# A minibinder for a Streblomastix strix ubiquitin-like domain

The binder covers a surface made of a largely nonpolar strand, neighboring loops and one face of a helix. This surface belongs to a ubiquitin-like domain-containing protein from Streblomastix strix.

Target sequence: MKALNLGVKVNQRQTQFNLLVVQNMEVKYLRTRIAAQLDASPDQIYLTFQKKEVSDKNRDGQDNTLLDYNIRGNCWVQAQVVEAEGLKL

Starting binder, 90 residues: SDIDMDWVKTFTSLTTQLDQLLQQIQQPGQGGKKGKIKKKLKKLEKKFQKKIKQFIRKKRKRKSKNEEQIEDLIYLIRMLIKIIRQKLSQ

Predicted complex (target, then binder):
Amino acid sequence: MKALNLGVKVNQRQTQFNLLVVQNMEVKYLRTRIAAQLDASPDQIYLTFQKKEVSDKNRDGQDNTLLDYNIRGNCWVQAQVVEAEGLKL
Amino acid sequence: SDIDMDWVKTFTSLTTQLDQLLQQIQQPGQGGKKGKIKKKLKKLEKKFQKKIKQFIRKKRKRKSKNEEQIEDLIYLIRMLIKIIRQKLSQ
């Protein structure tokens, strides 16, 4: 198992930060960690990678991992803080 | 509380607190706050070691359903502590 550096680009604030991750990490934990950095609730965080929405669960209700989205080290995920409710995780 | 959910929640909470310490030490002009960061890190290290001992004892008795995720979180916490220590020594 290898720790990887993941860039998080916050579109609204034109800021960025890095998190140490592993590929088997569940997306919901990444979202929680990003939300904590942004002083927001996890359900306010909209995540994309390569223009695709990054969701906590697949259609079958199974927990997604970073590997399921092919999120590898030394890349960027995009984050947006949504003020309105309605994000489907 | 649920045994498996408690461990995942506990170690995830430790990662978020360590993420925040790492961000604090990277801020410009924060040289005077290294003592506070060291103190917080020591508290988090002690909490981490306590939770690892509890997790290992329960794992020996029965296998947790989230064991792989918990072990990945433990690995990340060790790496975060190492990185923060390195930054504090610079």

Binder helix 1 runs along the target helix, passing Y29, T32, R33, A36 and Q37. Binder helix 3 covers target L20, V21 and V22, the N-terminal M1 and A3, and the loop from N24 to E26.

All structures and outcomes here come from computer prediction, with no laboratory measurement behind them. Each variant is built on the current lead, initially the starting binder, and compared with it. Substitutions always refer to the binder.

## Helix 3 over the strand and N-terminus

L80F replaces a leucine that rests against target L20. The substitution is computed to be strongly unfavorable, and no reliable bound structure emerges. The rigid phenyl ring may be too bulky for the space beside the strand.

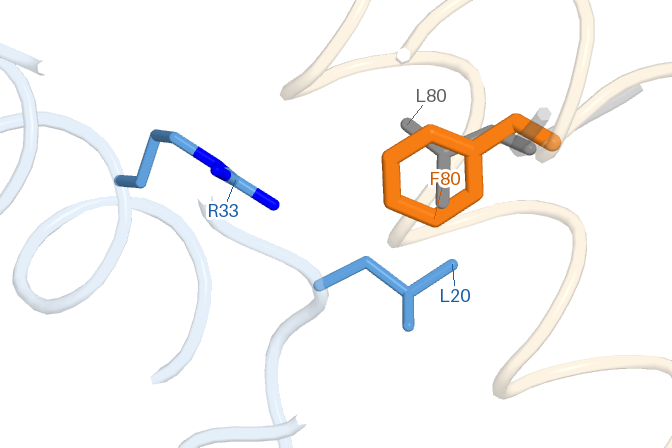
L80F beside target L20 and R33, with the old side chain in gray, the new one in orange and target residues in blue. Each close-up shows one of several predicted models, with close polar atoms joined by dashes; a bond that most other predictions lack is treated as absent in the text.

Y75L exchanges a tyrosine that contacts target M1, A3 and V22 and hydrogen-bonds to the A3 backbone. It is computed to be unfavorable. Leucine keeps only M1, and despite small gains elsewhere, binder T16 and L76 also lose packing. Tyrosine probably suits this spot because it combines a broad ring with a polar tip.

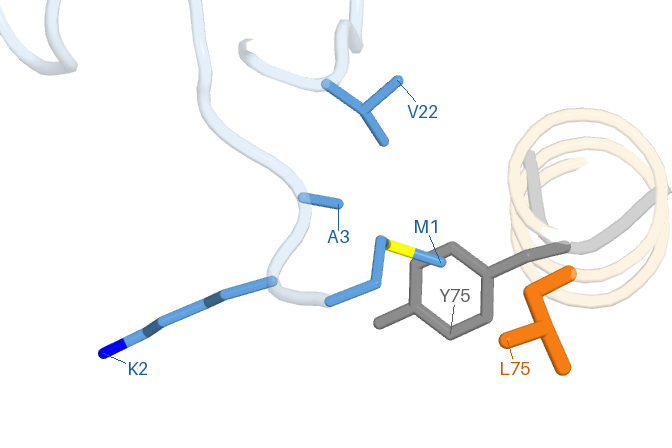
Y75L with target M1, K2, A3 and V22.

## The margins of the interface

Q23V and I83M come together. Binder Q23 grazes target F17, N18 and Q37, while I83 leans on target L20. The pair is computed to be highly unfavorable, leaving the binder's placement uncertain. Valine is a poor helix former and methionine is more flexible than isoleucine, but their effects cannot be separated.

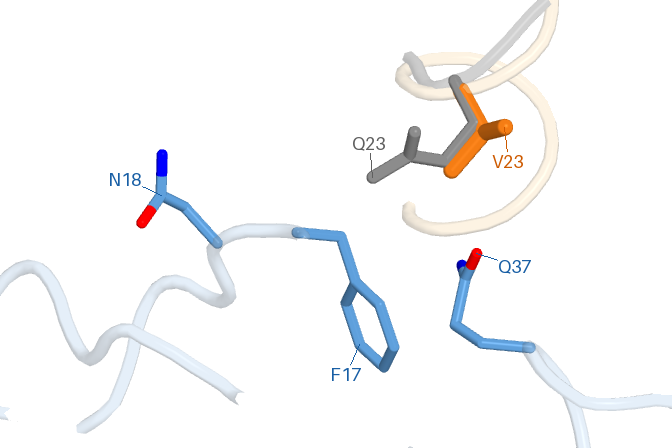
Q23V near target F17, N18 and Q37, overlaid on the current lead's pose.

Q23M changes only that glutamine at the edge of target F17, N18 and Q37. This is also computed to be very unfavorable, with no dependable docking arrangement. Both replacements remove an amide, so polarity may matter here, although such light contacts do not explain so large a loss.

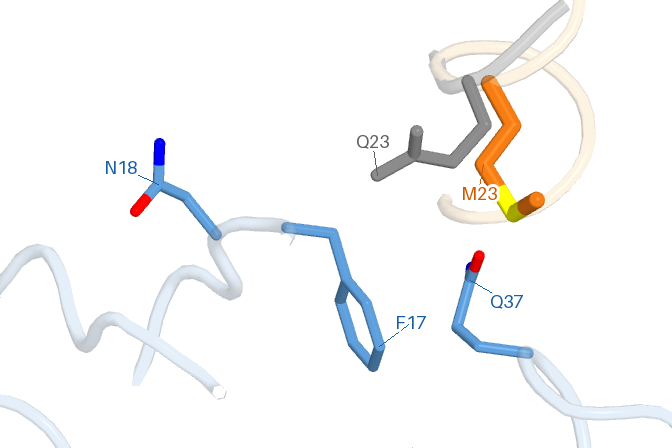
Q23M near target F17, N18 and Q37, overlaid on the current lead's pose.

L73K puts a charge in place of a leucine that only brushes target M25. The result is computed to be strongly unfavorable, and the complex cannot be modelled with confidence. The leucine may support the binder's own helix packing; its target contact alone offers little explanation.

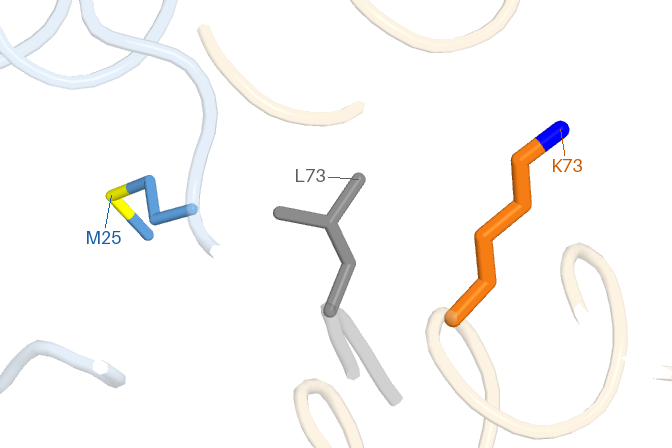
L73K near target M25, overlaid on the current lead's pose.

## The middle of helix 3

E71D and L76G alter a glutamate that skims target M1 and a leucine that covers target L20, V21 and V22. Together they are computed to be very unfavorable, with no clear binding mode. Glycine removes a central nonpolar side chain and tends to loosen helices, making it the likelier cause, though E71D may contribute.

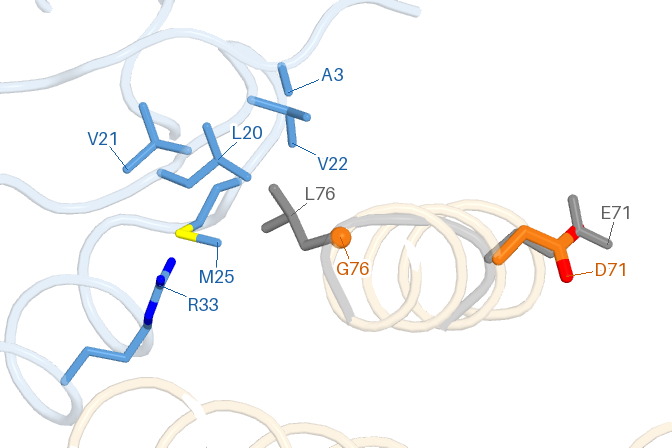
L76G and E71D with target A3, L20, V21, V22, M25 and R33, overlaid on the current lead's pose.

Q20R and L76A pair a change to binder Q20, in marginal contact with target A36 and Q37, with another change to the leucine over target L20 to V22. The combination is computed to be highly unfavorable and again gives no reliable placement. Alanine suits helices, so lost bulk at position 76 is a plausible common explanation, but neither variant isolates it.

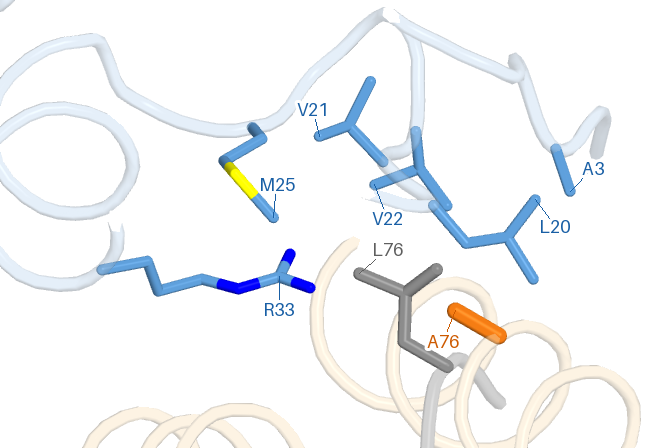
L76A with target A3, L20, V21, V22, M25 and R33.

Y75V returns to the tyrosine spanning target M1, A3 and V22. It is computed to be unfavorable by a wide margin. Valine hardly reaches M1, the hydrogen bond to A3 disappears, and binder L76 slips off target V21 and V22. Comparison with leucine suggests that the cost grows as this side chain shortens.

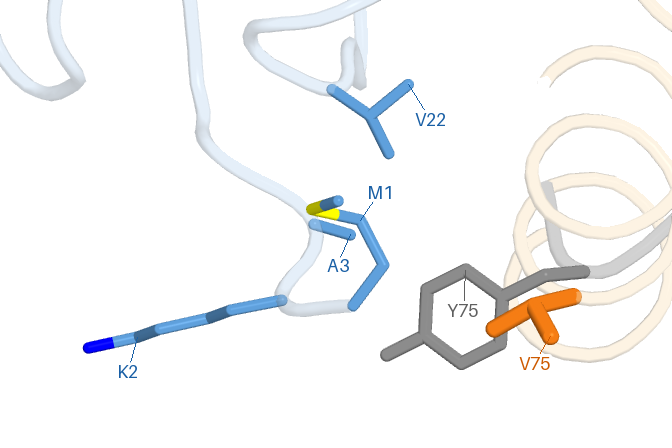
Y75V with target M1, K2, A3 and V22.

## Helix 1 along the target helix

T16Q lengthens a threonine nestled against target R33 and A36. The substitution is computed to be unfavorable. Glutamine touches A36 and hydrogen-bonds to its backbone, but loses R33, and the binder sits differently. A longer side chain may not fit where the helices approach so closely.

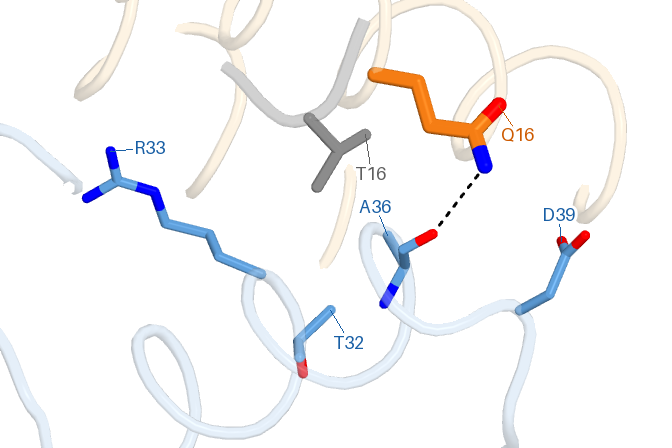
T16Q with target T32, R33, A36 and D39.

D19E adds a methylene to an aspartate that forms a salt bridge with target R33, contacts target L19 and bonds to target Q37 through its own backbone. The change is computed to be strongly unfavorable, and no trustworthy complex results. Since the charge is unchanged, the position of the carboxylate probably matters.

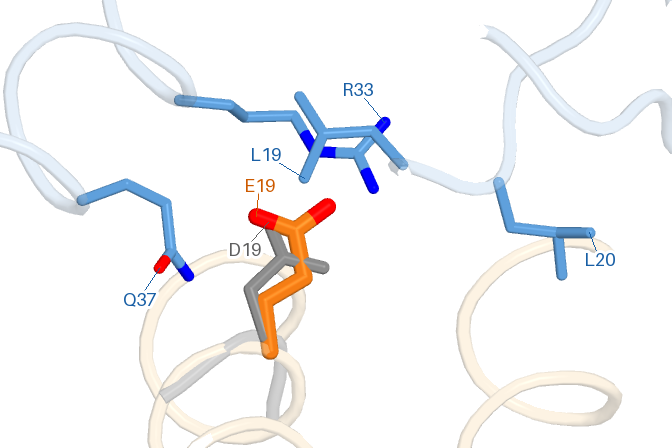
D19E with target L19, L20, R33 and Q37, overlaid on the current lead's pose.

Q20H and I83R replace the glutamine grazing target A36 and Q37 and the isoleucine on target L20. This pair is computed to be strongly favorable and becomes the current lead. Binder H20 hydrogen-bonds to the A36 backbone and to Q37, against which it also packs. Binder R83 has little contact with L20, while Y75 picks up target K2. The new bonds point toward histidine as the source of the gain, but arginine's share is unknown.

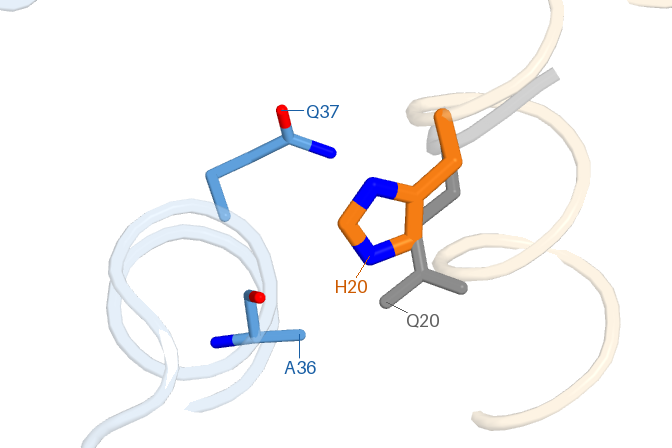
Q20H with target A36 and Q37.

H20K replaces that histidine, bonded to target A36 and Q37. It is computed to be favorable, so the current lead now carries K20 and R83. Lysine keeps the A36 backbone bond, lies against A36 and reaches target D39 in a salt bridge. The binder's D19 backbone bonds to target Q37, and its K65 pairs with target E26. A flexible, positive side chain likely suits the exposed carbonyl and nearby acid at this end of the target helix.

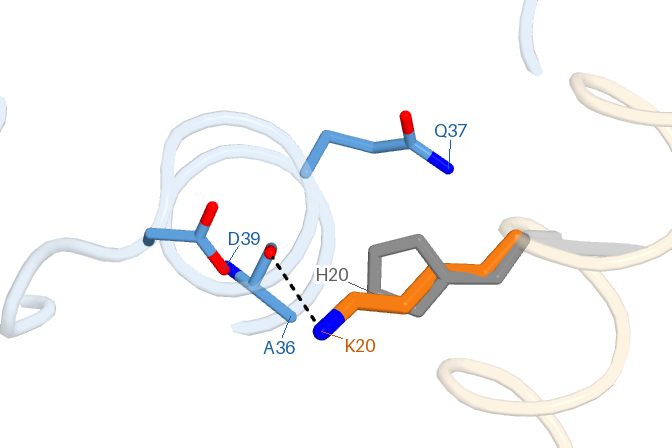
H20K with target A36, Q37 and D39.

## Across the strand, loop and helix

L80Y places a phenol where leucine meets target L20. The variant is computed to be very unfavorable. Tyrosine still packs on L20 and hydrogen-bonds to its backbone and to target R33, and further bonds appear elsewhere. However, binder T15 and T16 lose R33, and D19 loses target L19. As with phenylalanine, the ring may be too large, here disturbing helix 1.

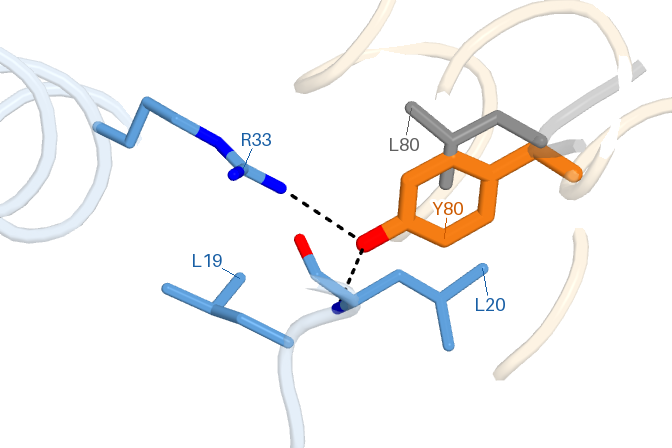
L80Y with target L19, L20 and R33.

Q69R and D72S both face the target loop. In the current lead, Q69 hydrogen-bonds to the backbone of target N24 and E26 and contacts E26 and Y29, while D72 rests on target M1 and V22. The pair is computed to be highly unfavorable. R69 forms salt bridges with target E26 and D63 but lacks the backbone bonds, and S72 bonds to N24 but leaves V22. Binder K20 and K65 lose their salt bridges, and K20 its A36 bond. These losses may outweigh the gains, with neither substitution singled out.

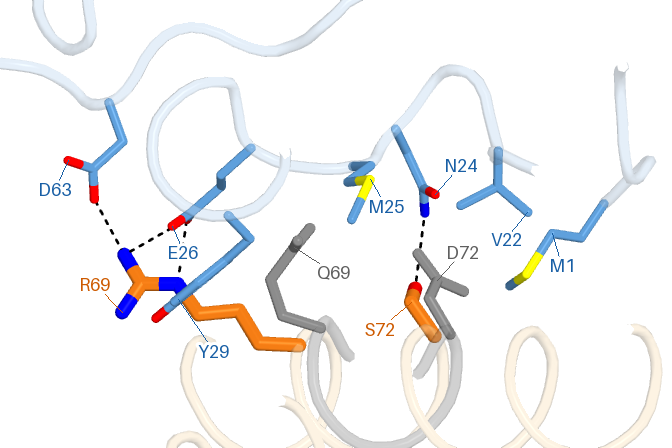
Q69R and D72S with target M1, V22, N24, M25, E26, Y29 and D63.

T16I swaps the threonine against target R33 and A36 for a nonpolar branched residue. It is computed to be neutral, and the current lead keeps T16. Isoleucine preserves both contacts, although the polar links from binder K20 to A36 and D39, and from the D19 backbone to Q37, drop out. Compact shape seems to matter more here than the hydroxyl.

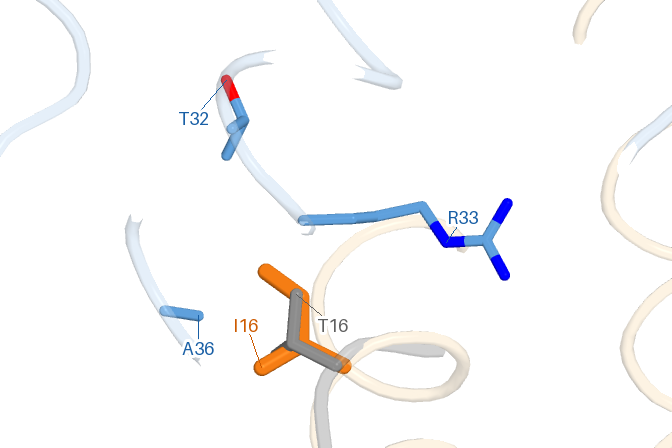
T16I with target T32, R33 and A36.

D72I removes the charge lying against target M1 and V22. The substitution is computed to be favorable and joins K20 and R83 in the current lead. Isoleucine retains those contacts and extends to target N24 and M25. Binder Q69 also gains M25, though the salt bridge from K65 to target E26 is lost. A hydrocarbon side chain probably suits this methionine and valine patch better than a carboxylate that needs water.

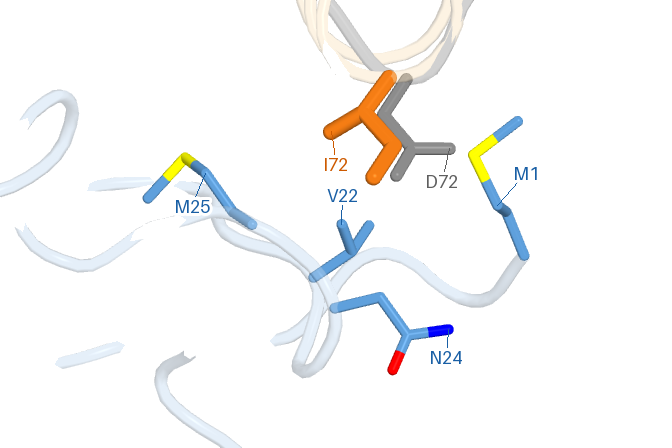
D72I with target M1, V22, N24 and M25.

L80K introduces a positive charge at the leucine touching target L20. This is computed to be strongly unfavorable. Lysine gives up the L20 packing and lies close to the positive target R33. Repulsion probably compounds the loss of nonpolar contact.

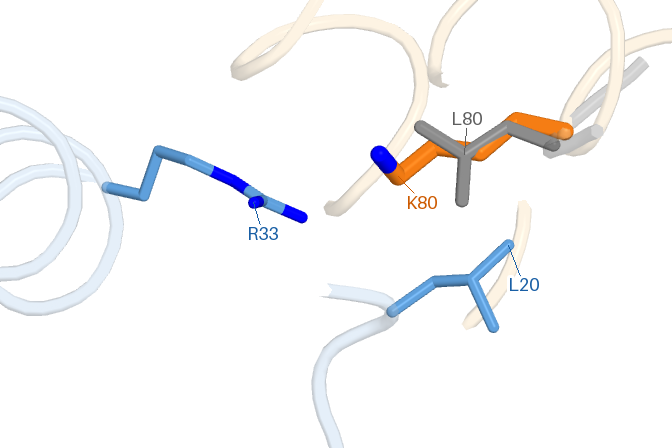
L80K with target L20 and R33.

Q69R, on its own, replaces the glutamine that bonds to the backbone of target N24 and E26 and now contacts M25, E26 and Y29. Its effect is computed to be roughly neutral, so Q69 stays. Arginine pairs with target E26 and D63, but loses the backbone bonds and approaches the positive target K28. Binder T12, I72 and L76 also shed some packing, so gains and losses appear to cancel. This casts suspicion on D72S in the earlier pair, although the background here contains I72.

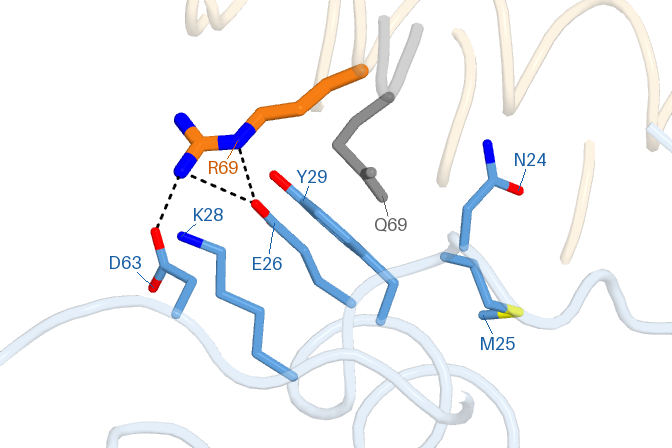
Q69R with target N24, M25, E26, K28, Y29 and D63.

## The interface as a whole

The best design overall carries Q20K, D72I and I83R. It is computed to be far more favorable than the starting binder, and its interface is predicted with confidence.

Final binder: SDIDMDWVKTFTSLTTQLDKLLQQIQQPGQGGKKGKIKKKLKKLEKKFQKKIKQFIRKKRKRKSKNEEQIEILIYLIRMLIKRIRQKLSQ

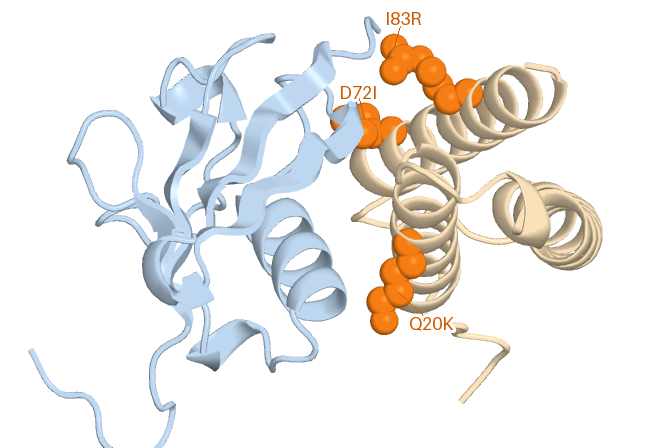
The whole final complex, with the target in pale blue, the binder in pale orange and side chains that differ from the start as orange spheres.

On helix 3, the predictions favor nonpolar side chains of well-matched size. Binder I72 covers the patch around target M1, V22 and M25, and Y75 supplies a ring and hydrogen bonds to the target's N-terminal backbone. L76 and L80 cover the strand at target L20, although the evidence for L76 comes only from paired substitutions. Position 69 accepts glutamine for backbone bonding or arginine for charge pairing. R83 rests on target L20 in the final model, but its own contribution remains unresolved.

On helix 1, the predictions favor a compact branched residue at position 16, aspartate at 19 for target R33, and lysine at 20 for the target's A36 backbone and D39.

They disfavor aromatic rings or positive charge at binder position 80, shorter aliphatic residues at 75, and longer polar side chains at 16 and 19. Binder Q23 and L73 also appear worth keeping despite their faint contacts. Additional hydrogen bonds or salt bridges bring no predicted benefit in the variants that gain them at the expense of existing packing.